# Reshaping a nanobody against a plant cupin domain

The starting design is a 124-residue nanobody that meets a flowering-plant (S)-ureidoglycine aminohydrolase cupin domain-containing protein mainly through its CDR2 and CDR3 loops. The structures here are computed, and every effect on binding comes from calculation rather than experiment.

Target sequence: MASSSSSGAGGAIAVERRPPESRLSELRVRSWPKWAGGTGRMPVKYDSRQTCYIVKGRAAVGSPELGVIELVPGDLVVFPKGTRCTWDISVHIDMYYAFDPST

Starting nanobody: QVQLQESGGGLVQAGDSLRLSCAASGRTSDDGAYGWFRQAPGKEREFVAGIYWSGGFTHYADFVKGRFTISRDNVKNTVYLQMNSLKPEDTAVYYCAAREYFIVGFRPSSADYWGQGTQVTVSS

Folding the sequences together gives this model.
Amino acid sequence: MASSSSSGAGGAIAVERRPPESRLSELRVRSWPKWAGGTGRMPVKYDSRQTCYIVKGRAAVGSPELGVIELVPGDLVVFPKGTRCTWDISVHIDMYYAFDPST
Amino acid sequence: QVQLQESGGGLVQAGDSLRLSCAASGRTSDDGAYGWFRQAPGKEREFVAGIYWSGGFTHYADFVKGRFTISRDNVKNTVYLQMNSLKPEDTAVYYCAAREYFIVGFRPSSADYWGQGTQVTVSS
């Protein structure tokens, strides 16, 4: 039912822990653009829905409204359009990411 | 409003280095980000490097492979791109861009402000 979320319901970051490889292949995750980031803390605003798959590293993502979500290798995470959060990267992150082209 | 002006482009040989500058007049919010993009003839504009202004956090496109470094000078309100080990494939117009907030995956459609571009040509 999460697929029916409205644009006004931002801030509901969804995490799927260690999805099976069949799901990653179905989404074609490993053909997505790569992103790498060292340690650091930065606010982020999502103008489009973005899906990320964490390959290496560790970060905490959150806001006062959302609490804190820890991201580790094997996490598939979705940031809804309009999400405002802070990334706090504690161990260098390598990940794949994709924007939703329709949003 | 922010206005961006690139400089430092030119014609160089493969293996050479160049440093591009992007002078900003005006300012983004403290949470803003700057980036370099490039556009080769017949291709779409693509991300090269980005920097979170306040914290100095940097990130790079995969093709950079450690050859380019983005940096900033808070006093001069200027962003730099140091390009080393240049290849003919790096030939493009390089654009400075800015946005009000940092984002993972800085794309051309995410930019709030653009410079006019500076040509870099790398001969073999």
């Amino acid at each position: 039912m999460a697929s029916s979320s409205s644009s006004g319901a931002g801030g509901a970051i969804a995490v799927e822990r260690r999805p099976p490889e069949s799901r990653l292949s179905e989404l074609r995750v490993r053909s997505w653009p790569k992103w790498a980031g060292g340690t650091g803390r930065m606010p982020v605003k999502y103008d489009s829905r973005q899906t990320c798959y964490i390959v290496k590293g560790r970060a905490a993502v959150g806001s006062p409204e959302l609490g804190v979500i820890e991201l580790v290798p094997g996490d598939l995470v979705v940031f809804p359009k309009g999400t405002r959060c802070t990334w706090d990267i504690s161990v260098h992150i390598d990940m794949y990411y994709a924007f939703d082209p329709s949003t | 409003q922010v206005q961006l002006q690139e400089s430092g482009g030119g014609l160089v040989q493969a293996g050479d280095s160049l440093r591009l500058s992007c002078a900003a007049s005006g300012r983004t919010s403290d949470d803003g980000a700057y980036g370099w993009f490039r556009q080769a003839p017949g291709k779409e504009r693509e991300f090269v490097a980005g920097i979170y202004w306040s914290g100095g956090f940097t990130h790079y496109a995969d093709f950079v492979k450690g050859r380019f470094t983005i940096s900033r000078d808070n006093v001069k309100n200027t962003v730099y791109l140091q390009m080393n080990s240049l290849k003919p494939e790096d030939t493009a117009v390089y654009y400075c861009a800015a946005r009000e907030y940092f984002i993972v995956g800085f794309r051309p459609s995410s930019a709030d402000y653009w410079g006019q571009g500076t040509q870099v040509t790398v001969s073999s």

Residues are numbered sequentially along each chain, without an antibody scheme. CDR2 lies across the target's Trp35 and Met42, while CDR3 pairs backbones with the target's Lys45 and reaches its Met95 and Phe99. Replacements are always in the nanobody, and each trial builds on, and is compared with, the best design so far.

## The CDR3 tip and the CDR2 face

In CDR3, Ile103 rests on target Phe99, and Gly105 grazes target Trp35, Tyr97 and Phe99. Does Ile103→Trp + Gly105→Val help, hurt or do nothing? It is predicted to hurt badly, leaving no reliable docking arrangement. The added bulk may not fit, though either replacement could be responsible.

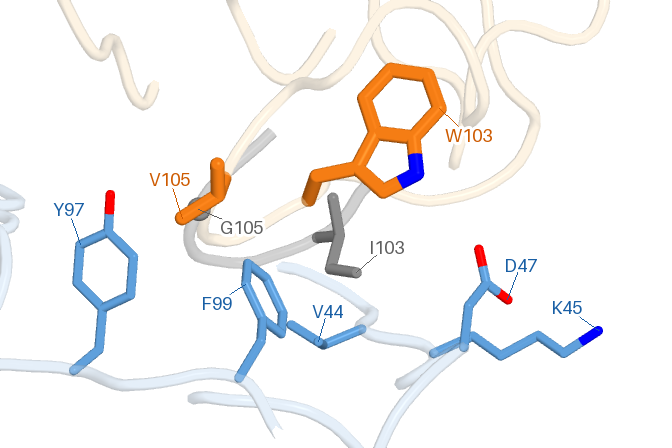
Ile103→Trp + Gly105→Val near target Tyr97 and Phe99, with old side chains gray, new ones orange and target residues blue. Dashes in these pictures mark polar contacts in a single prediction; the text goes by what most predictions agree on, which may be fewer bonds.

Tyr52 in CDR2 lies against target Met42 and Pro43. Does Tyr52→Ser push affinity up or down? Neither, the prediction suggests. Serine makes no lasting contact with the target, so the ring appears dispensable.

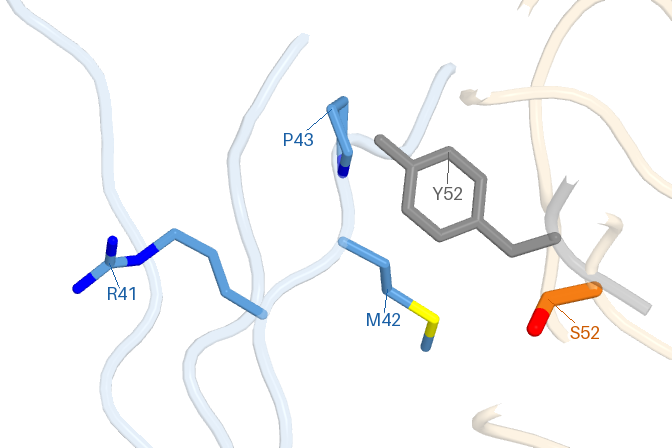
Tyr52→Ser beside target Arg41, Met42 and Pro43.

His59 in CDR2 touches and hydrogen-bonds to target Trp35. Val104 in CDR3 sits among target Trp35, Gln50 and Met95, its backbone bonding to Gln50. Gain, loss or no change from His59→Ile + Val104→Tyr? A large predicted loss, with no trustworthy placement. Isoleucine cannot make histidine's hydrogen bond, and tyrosine may bury a hydroxyl, but their effects cannot be separated.

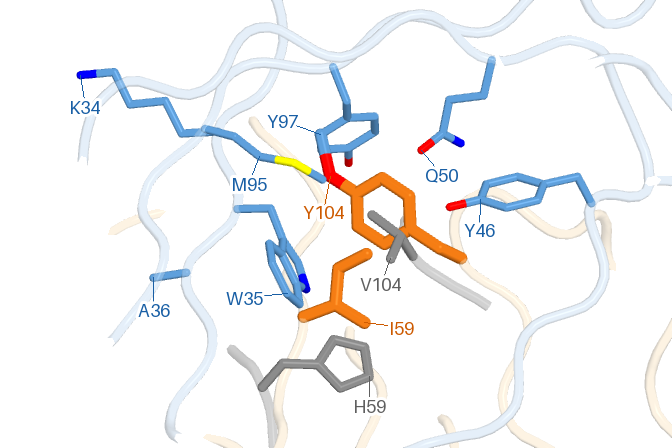
Val104→Tyr + His59→Ile around target Trp35, Gln50 and Met95.

Phe57 in CDR2 covers target Trp35, Gly37, Gly38, Met42 and Ile89. Phe102 in CDR3 touches target Met42 and pairs backbones with Lys45. Does Phe57→Ser + Phe102→Tyr make the nanobody stick better? No, predicted binding worsens. Tyr102 keeps those contacts and adds target Trp35, whereas Ser57 only brushes target Thr39. Lost hydrophobic cover is a plausible cause, though neither replacement is tested alone.

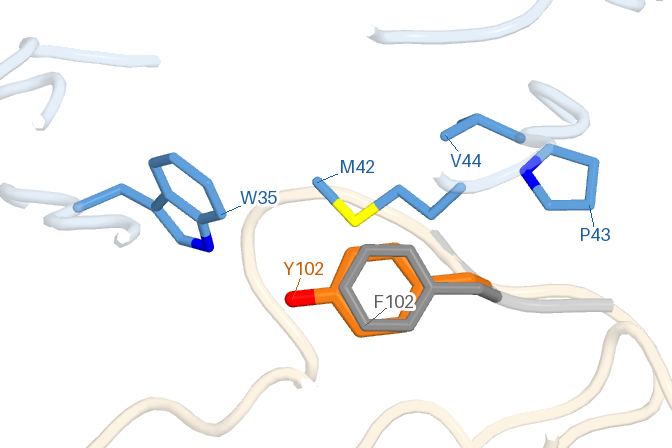
Phe102→Tyr next to target Trp35 and Met42.

## Along the target's Arg41–Lys45 strand

Tyr52 still rests on target Met42 and Pro43. Is Tyr52→Gln helpful, harmful or neutral? Harmful, by prediction. Glutamine merely skims target Arg41, Met42 and Pro43. Serine gave up the same packing at no cost, so the contacts don't explain the difference.

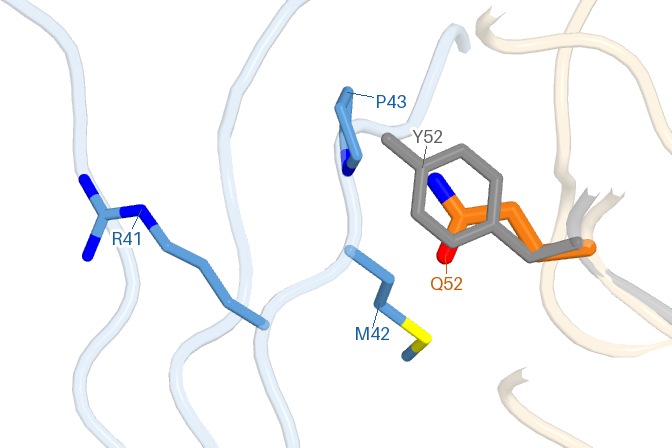
Tyr52→Gln beside target Arg41, Met42 and Pro43.

Tyr101 in CDR3 leans on target Lys45, and Tyr52 on target Met42 and Pro43. Which way does Tyr52→Ser + Tyr101→Gly move affinity? Sharply up in the calculation, and this becomes the best design so far. Neither new residue touches much, but the nanobody's Phe57 gains target Gly40, its His59 reaches Tyr97, and its Thr58 backbone bonds to Trp35. Since Tyr52→Ser alone was neutral, glycine probably drives the gain, alone or with serine, perhaps by letting CDR3 settle against the strand.

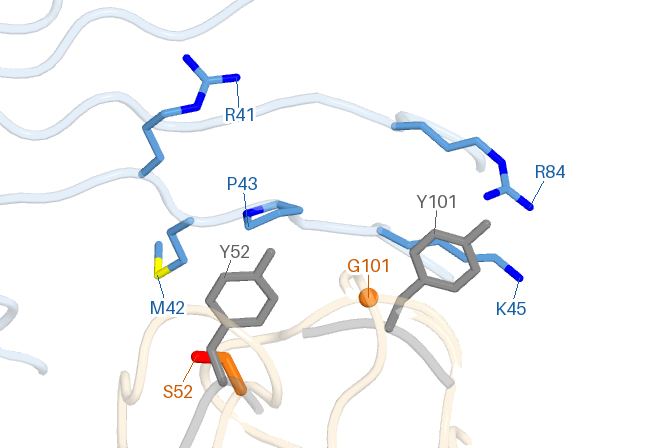
Tyr101→Gly + Tyr52→Ser along target Met42, Pro43 and Lys45.

Gly55 in CDR2 only just reaches target Arg41. Is Gly55→Ser a gain, a loss or no change? A predicted gain, and it is carried forward. Serine hydrogen-bonds to the backbone of target Arg41, plausibly steadying the loop. The nanobody's His59 now bonds to target Trp35 and Ala36, though its Thr58 and Arg107 lose their bonds to Trp35 and Ser48.

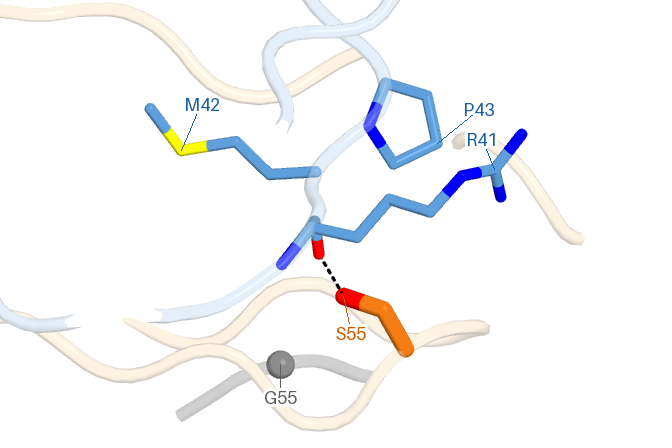
Gly55→Ser near target Arg41, Met42 and Pro43.

## The Trp35 pocket and the Phe99 edge

Val104 now nestles among target Trp35, Gln50, Met95 and Tyr97. Does Val104→Phe tighten binding? No, modelled binding stays roughly level, and valine remains. The ring reaches target Met42 and Trp87, but the nanobody's Ser55 and His59 lose their hydrogen bonds, which may offset the extra packing.

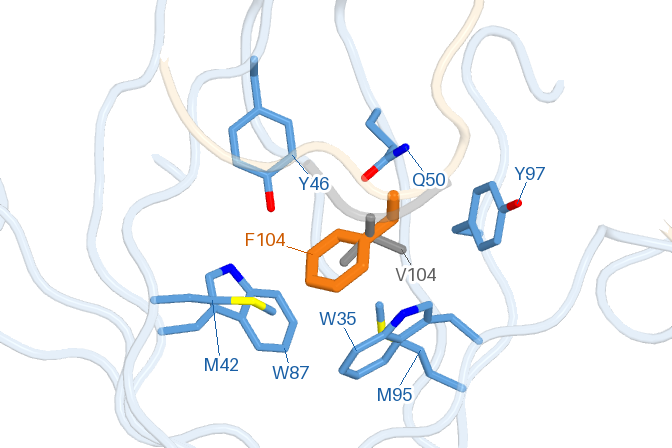
Val104→Phe among target Trp35, Met42, Trp87 and Met95.

Arg107 in CDR3 lies against target Phe99. Does Arg107→Tyr help, hurt or leave things alone? It is expected to hurt greatly. Tyrosine keeps the Phe99 contact, but the nanobody shifts, its Asp31 leaving target Pro43 and its Ser55 losing the Arg41 bond. Charge may matter, since Arg107 pairs with target Asp47 in the Val104→Phe model.

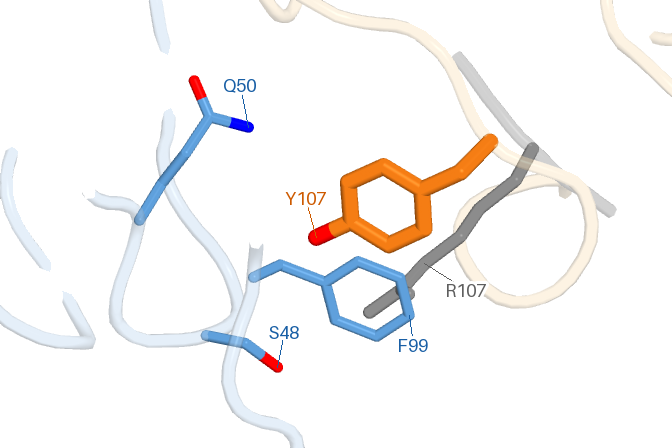
Arg107→Tyr by target Ser48, Gln50 and Phe99.

Ser52 grazes target Met42 and Pro43, while the nanobody's Arg99, in CDR3, forms a salt bridge with target Asp47 and bonds to the Lys45 backbone. Does affinity rise or fall with Ser52→Ile + Arg99→Ile? It falls steeply in the prediction, and no dependable pose emerges. Isoleucine cannot supply either of arginine's polar links, although position 52 may share the blame.

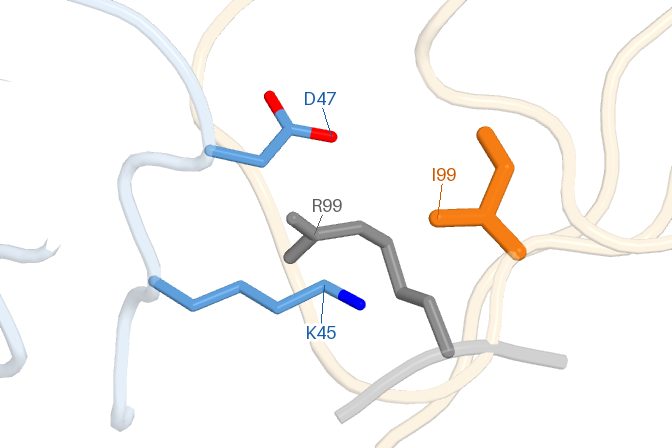
Arg99→Ile near target Lys45 and Asp47.

Returning to Arg107 and its contact with target Phe99, is there a gain or a loss from Arg107→Ile? A heavy computed loss, with the nanobody's placement uncertain. As with tyrosine, a hydrophobic side chain seems a poor substitute for a long, positive one.

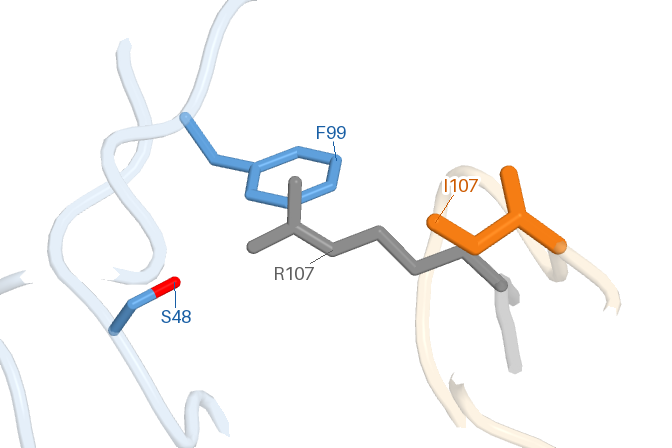
Arg107→Ile by target Ser48 and Phe99.

## Around the target's Pro43

Asp31 in CDR1 touches target Pro43, and Gly101 sits lightly by target Pro43 and Lys45. Does Asp31→Glu + Gly101→Ile improve the grip? No, predicted binding is much worse. Glu31 gains a salt bridge to target Arg84, and Ile101 contacts target Pro43, Val44 and Lys45. However, the nanobody's Glu100 loses its own Arg84 bridge, and its Phe102 loses a backbone bond to Pro43. The new contacts may displace better ones.

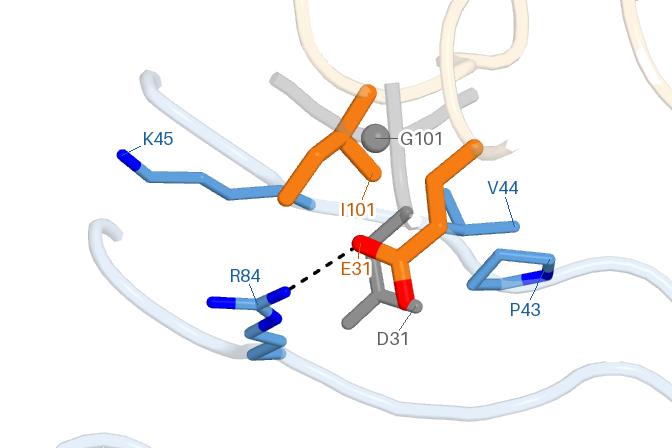
Gly101→Ile + Asp31→Glu around target Pro43, Lys45 and Arg84.

Phe102 lies on target Met42, its backbone paired with Pro43 and Lys45. Is Phe102→Glu beneficial, damaging or neutral? Very damaging, according to the model. Glutamate touches target Pro43 and keeps the Lys45 bond, but loses Met42 and the Pro43 bond. A charged group probably suits this greasy surface poorly.

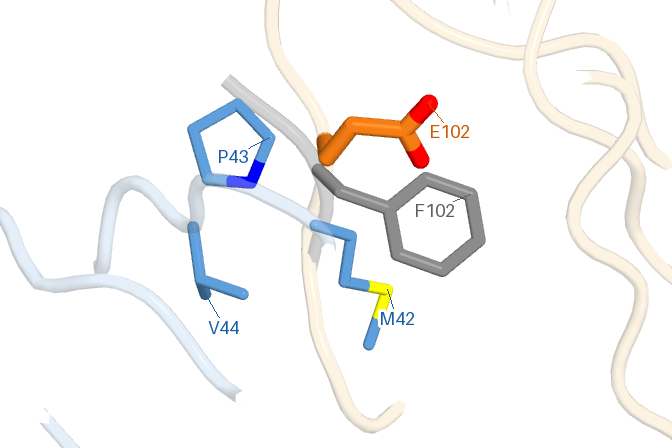
Phe102→Glu beside target Met42, Pro43 and Val44.

With Asp31 on target Pro43 and Gly101 skimming Pro43 and Lys45, does Asp31→Arg + Gly101→Leu send affinity up or down? Far down, by prediction, with no convincing bound arrangement. Crowding at 101 would fit the tyrosine and isoleucine results, but Arg31 could also repel target Arg84.

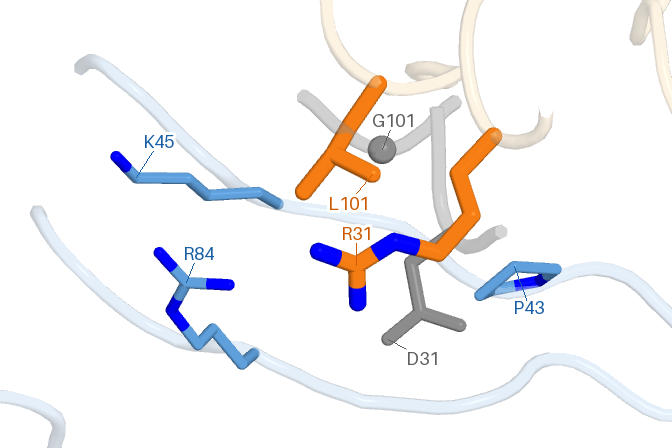
Gly101→Leu + Asp31→Arg around target Pro43, Lys45 and Arg84.

## The hydrophobic patch and its rim

Val104 still contacts target Trp35, Gln50, Met95 and Tyr97. Gain, loss or no change from Val104→Ile? Essentially no predicted change, so valine stays. Isoleucine reaches target Trp87 and keeps the backbone bond to Gln50, suggesting a pocket with room to spare.

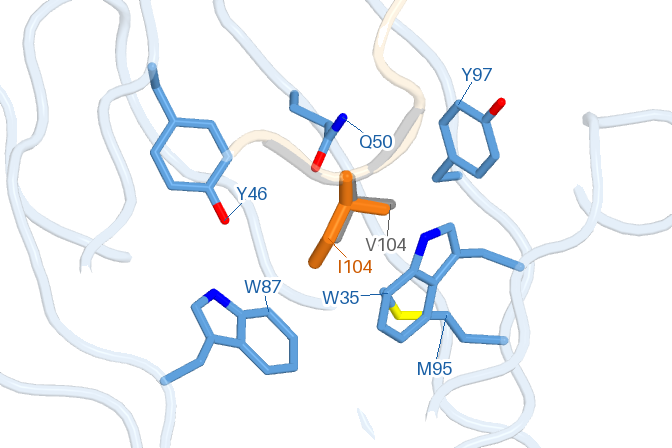
Val104→Ile among target Trp35, Trp87, Met95 and Tyr97.

Phe57 covers target Trp35, Gly40, Met42 and Ile89, and Val104 occupies the same pocket as before. Does Phe57→Ile + Val104→Phe bind more tightly? Yes, predicted binding improves, making this the best design so far. Ile57 trades target Ile89 for Thr39, and Phe104 spans target Trp35, Met42, Val44, Trp87 and Met95. The nanobody's Ser52 and Ser55 settle on Met42, though Ser55 and His59 lose hydrogen bonds. Val104→Phe alone was neutral, so the gain seems to need Ile57, perhaps because it accommodates the new ring.

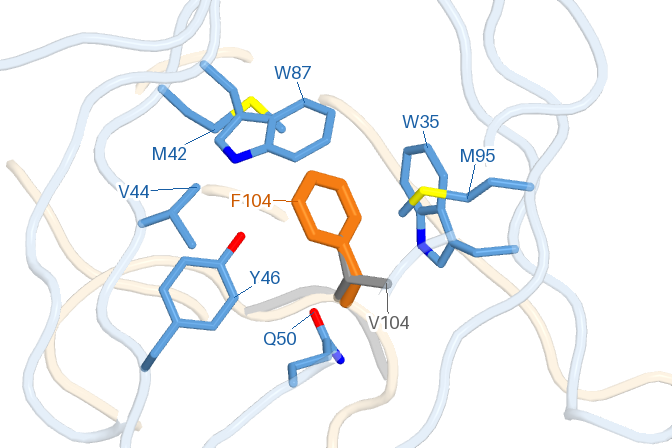
Val104→Phe among target Trp35, Met42, Val44 and Trp87.

Phe104 now fills that pocket, and Arg107 links to target Asp47 and Ser48 while touching Phe99. Does Phe104→Val + Arg107→Ala help, hurt or neither? The calculation says it hurts severely. Valine loses target Met42 and Val44, and alanine keeps only Phe99. Both may contribute, and the result fits the earlier losses at 107.

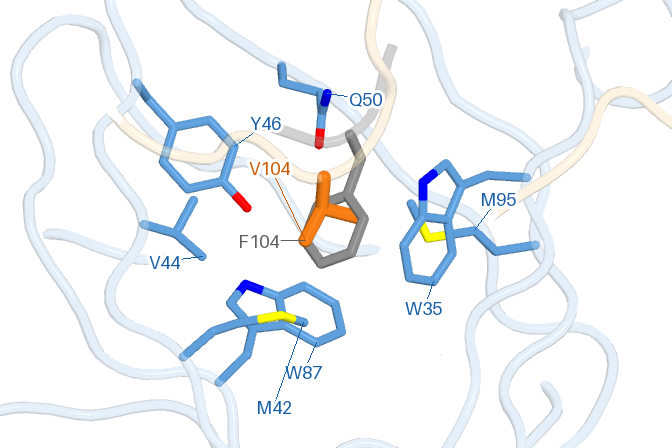
Phe104→Val among target Trp35, Met42, Val44 and Met95.

Asp31 touches target Pro43, and the nanobody's Arg99 holds target Asp47 and the Lys45 backbone. Up or down for Asp31→Asn + Arg99→Lys? Predicted affinity goes down. Asparagine keeps its contact, while lysine hardly reaches either partner. Arginine's longer, forked end may matter beyond its charge, though Asn31 also removes a charge.

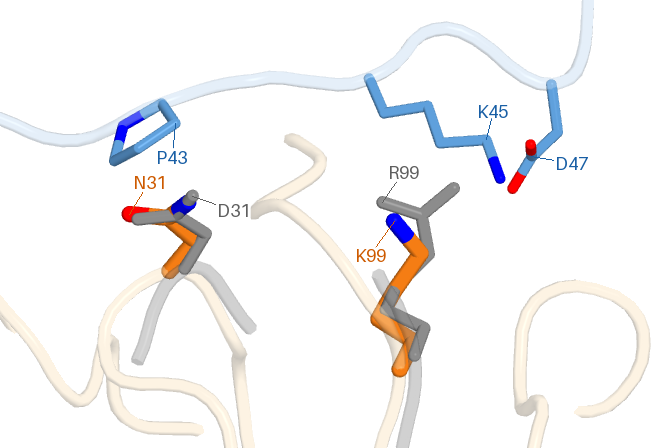
Arg99→Lys + Asp31→Asn near target Pro43, Lys45 and Asp47.

Ser52 rests on target Met42. Is anything gained or lost with Ser52→Asp? Little changes in the prediction, and serine is kept. Aspartate also touches Met42, while small contact gains and losses elsewhere seem to cancel.

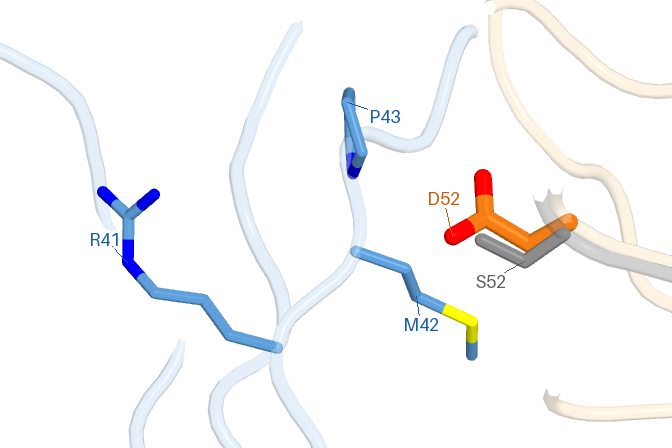
Ser52→Asp beside target Arg41, Met42 and Pro43.

## What this target wants

The best design overall carries Tyr52→Ser + Gly55→Ser + Phe57→Ile + Tyr101→Gly + Val104→Phe. Its interface is confidently modelled, and its predicted binding is far better than at the start.

Final nanobody: QVQLQESGGGLVQAGDSLRLSCAASGRTSDDGAYGWFRQAPGKEREFVAGISWSSGITHYADFVKGRFTISRDNVKNTVYLQMNSLKPEDTAVYYCAAREGFIFGFRPSSADYWGQGTQVTVSS

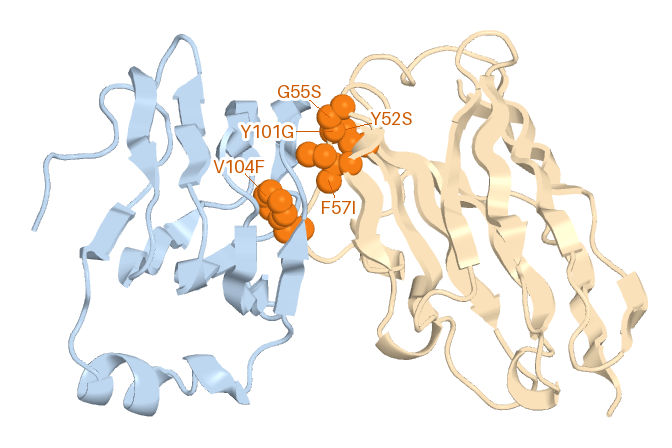
The whole final complex, with the target pale blue, the nanobody pale orange and side chains that differ from the start as orange spheres.

The predictions favor hydrophobic cover over the target's Trp35 and Met42, supplied by the nanobody's Ile57, Phe102 and Phe104, with its Ile103 against target Tyr46 and Phe99. Position 104 tolerates valine, isoleucine or phenylalanine, and phenylalanine paired with Ile57 fares best.

They also favor close backbone pairing between the nanobody's Phe102 and target Pro43 and Lys45, with glycine next door at 101 and serines at 52 and 55. At the rim, arginines at 99 and 107 engage target Asp47, while the nanobody's Glu100 bridges to target Lys45 and Arg84.

The predictions argue against replacing either arginine, putting a negative charge at 102 or using glutamine at 52. On the weaker evidence of paired replacements, they also discourage bulk at 101, enlarging 103 and 105 together, and shrinking 57 to serine.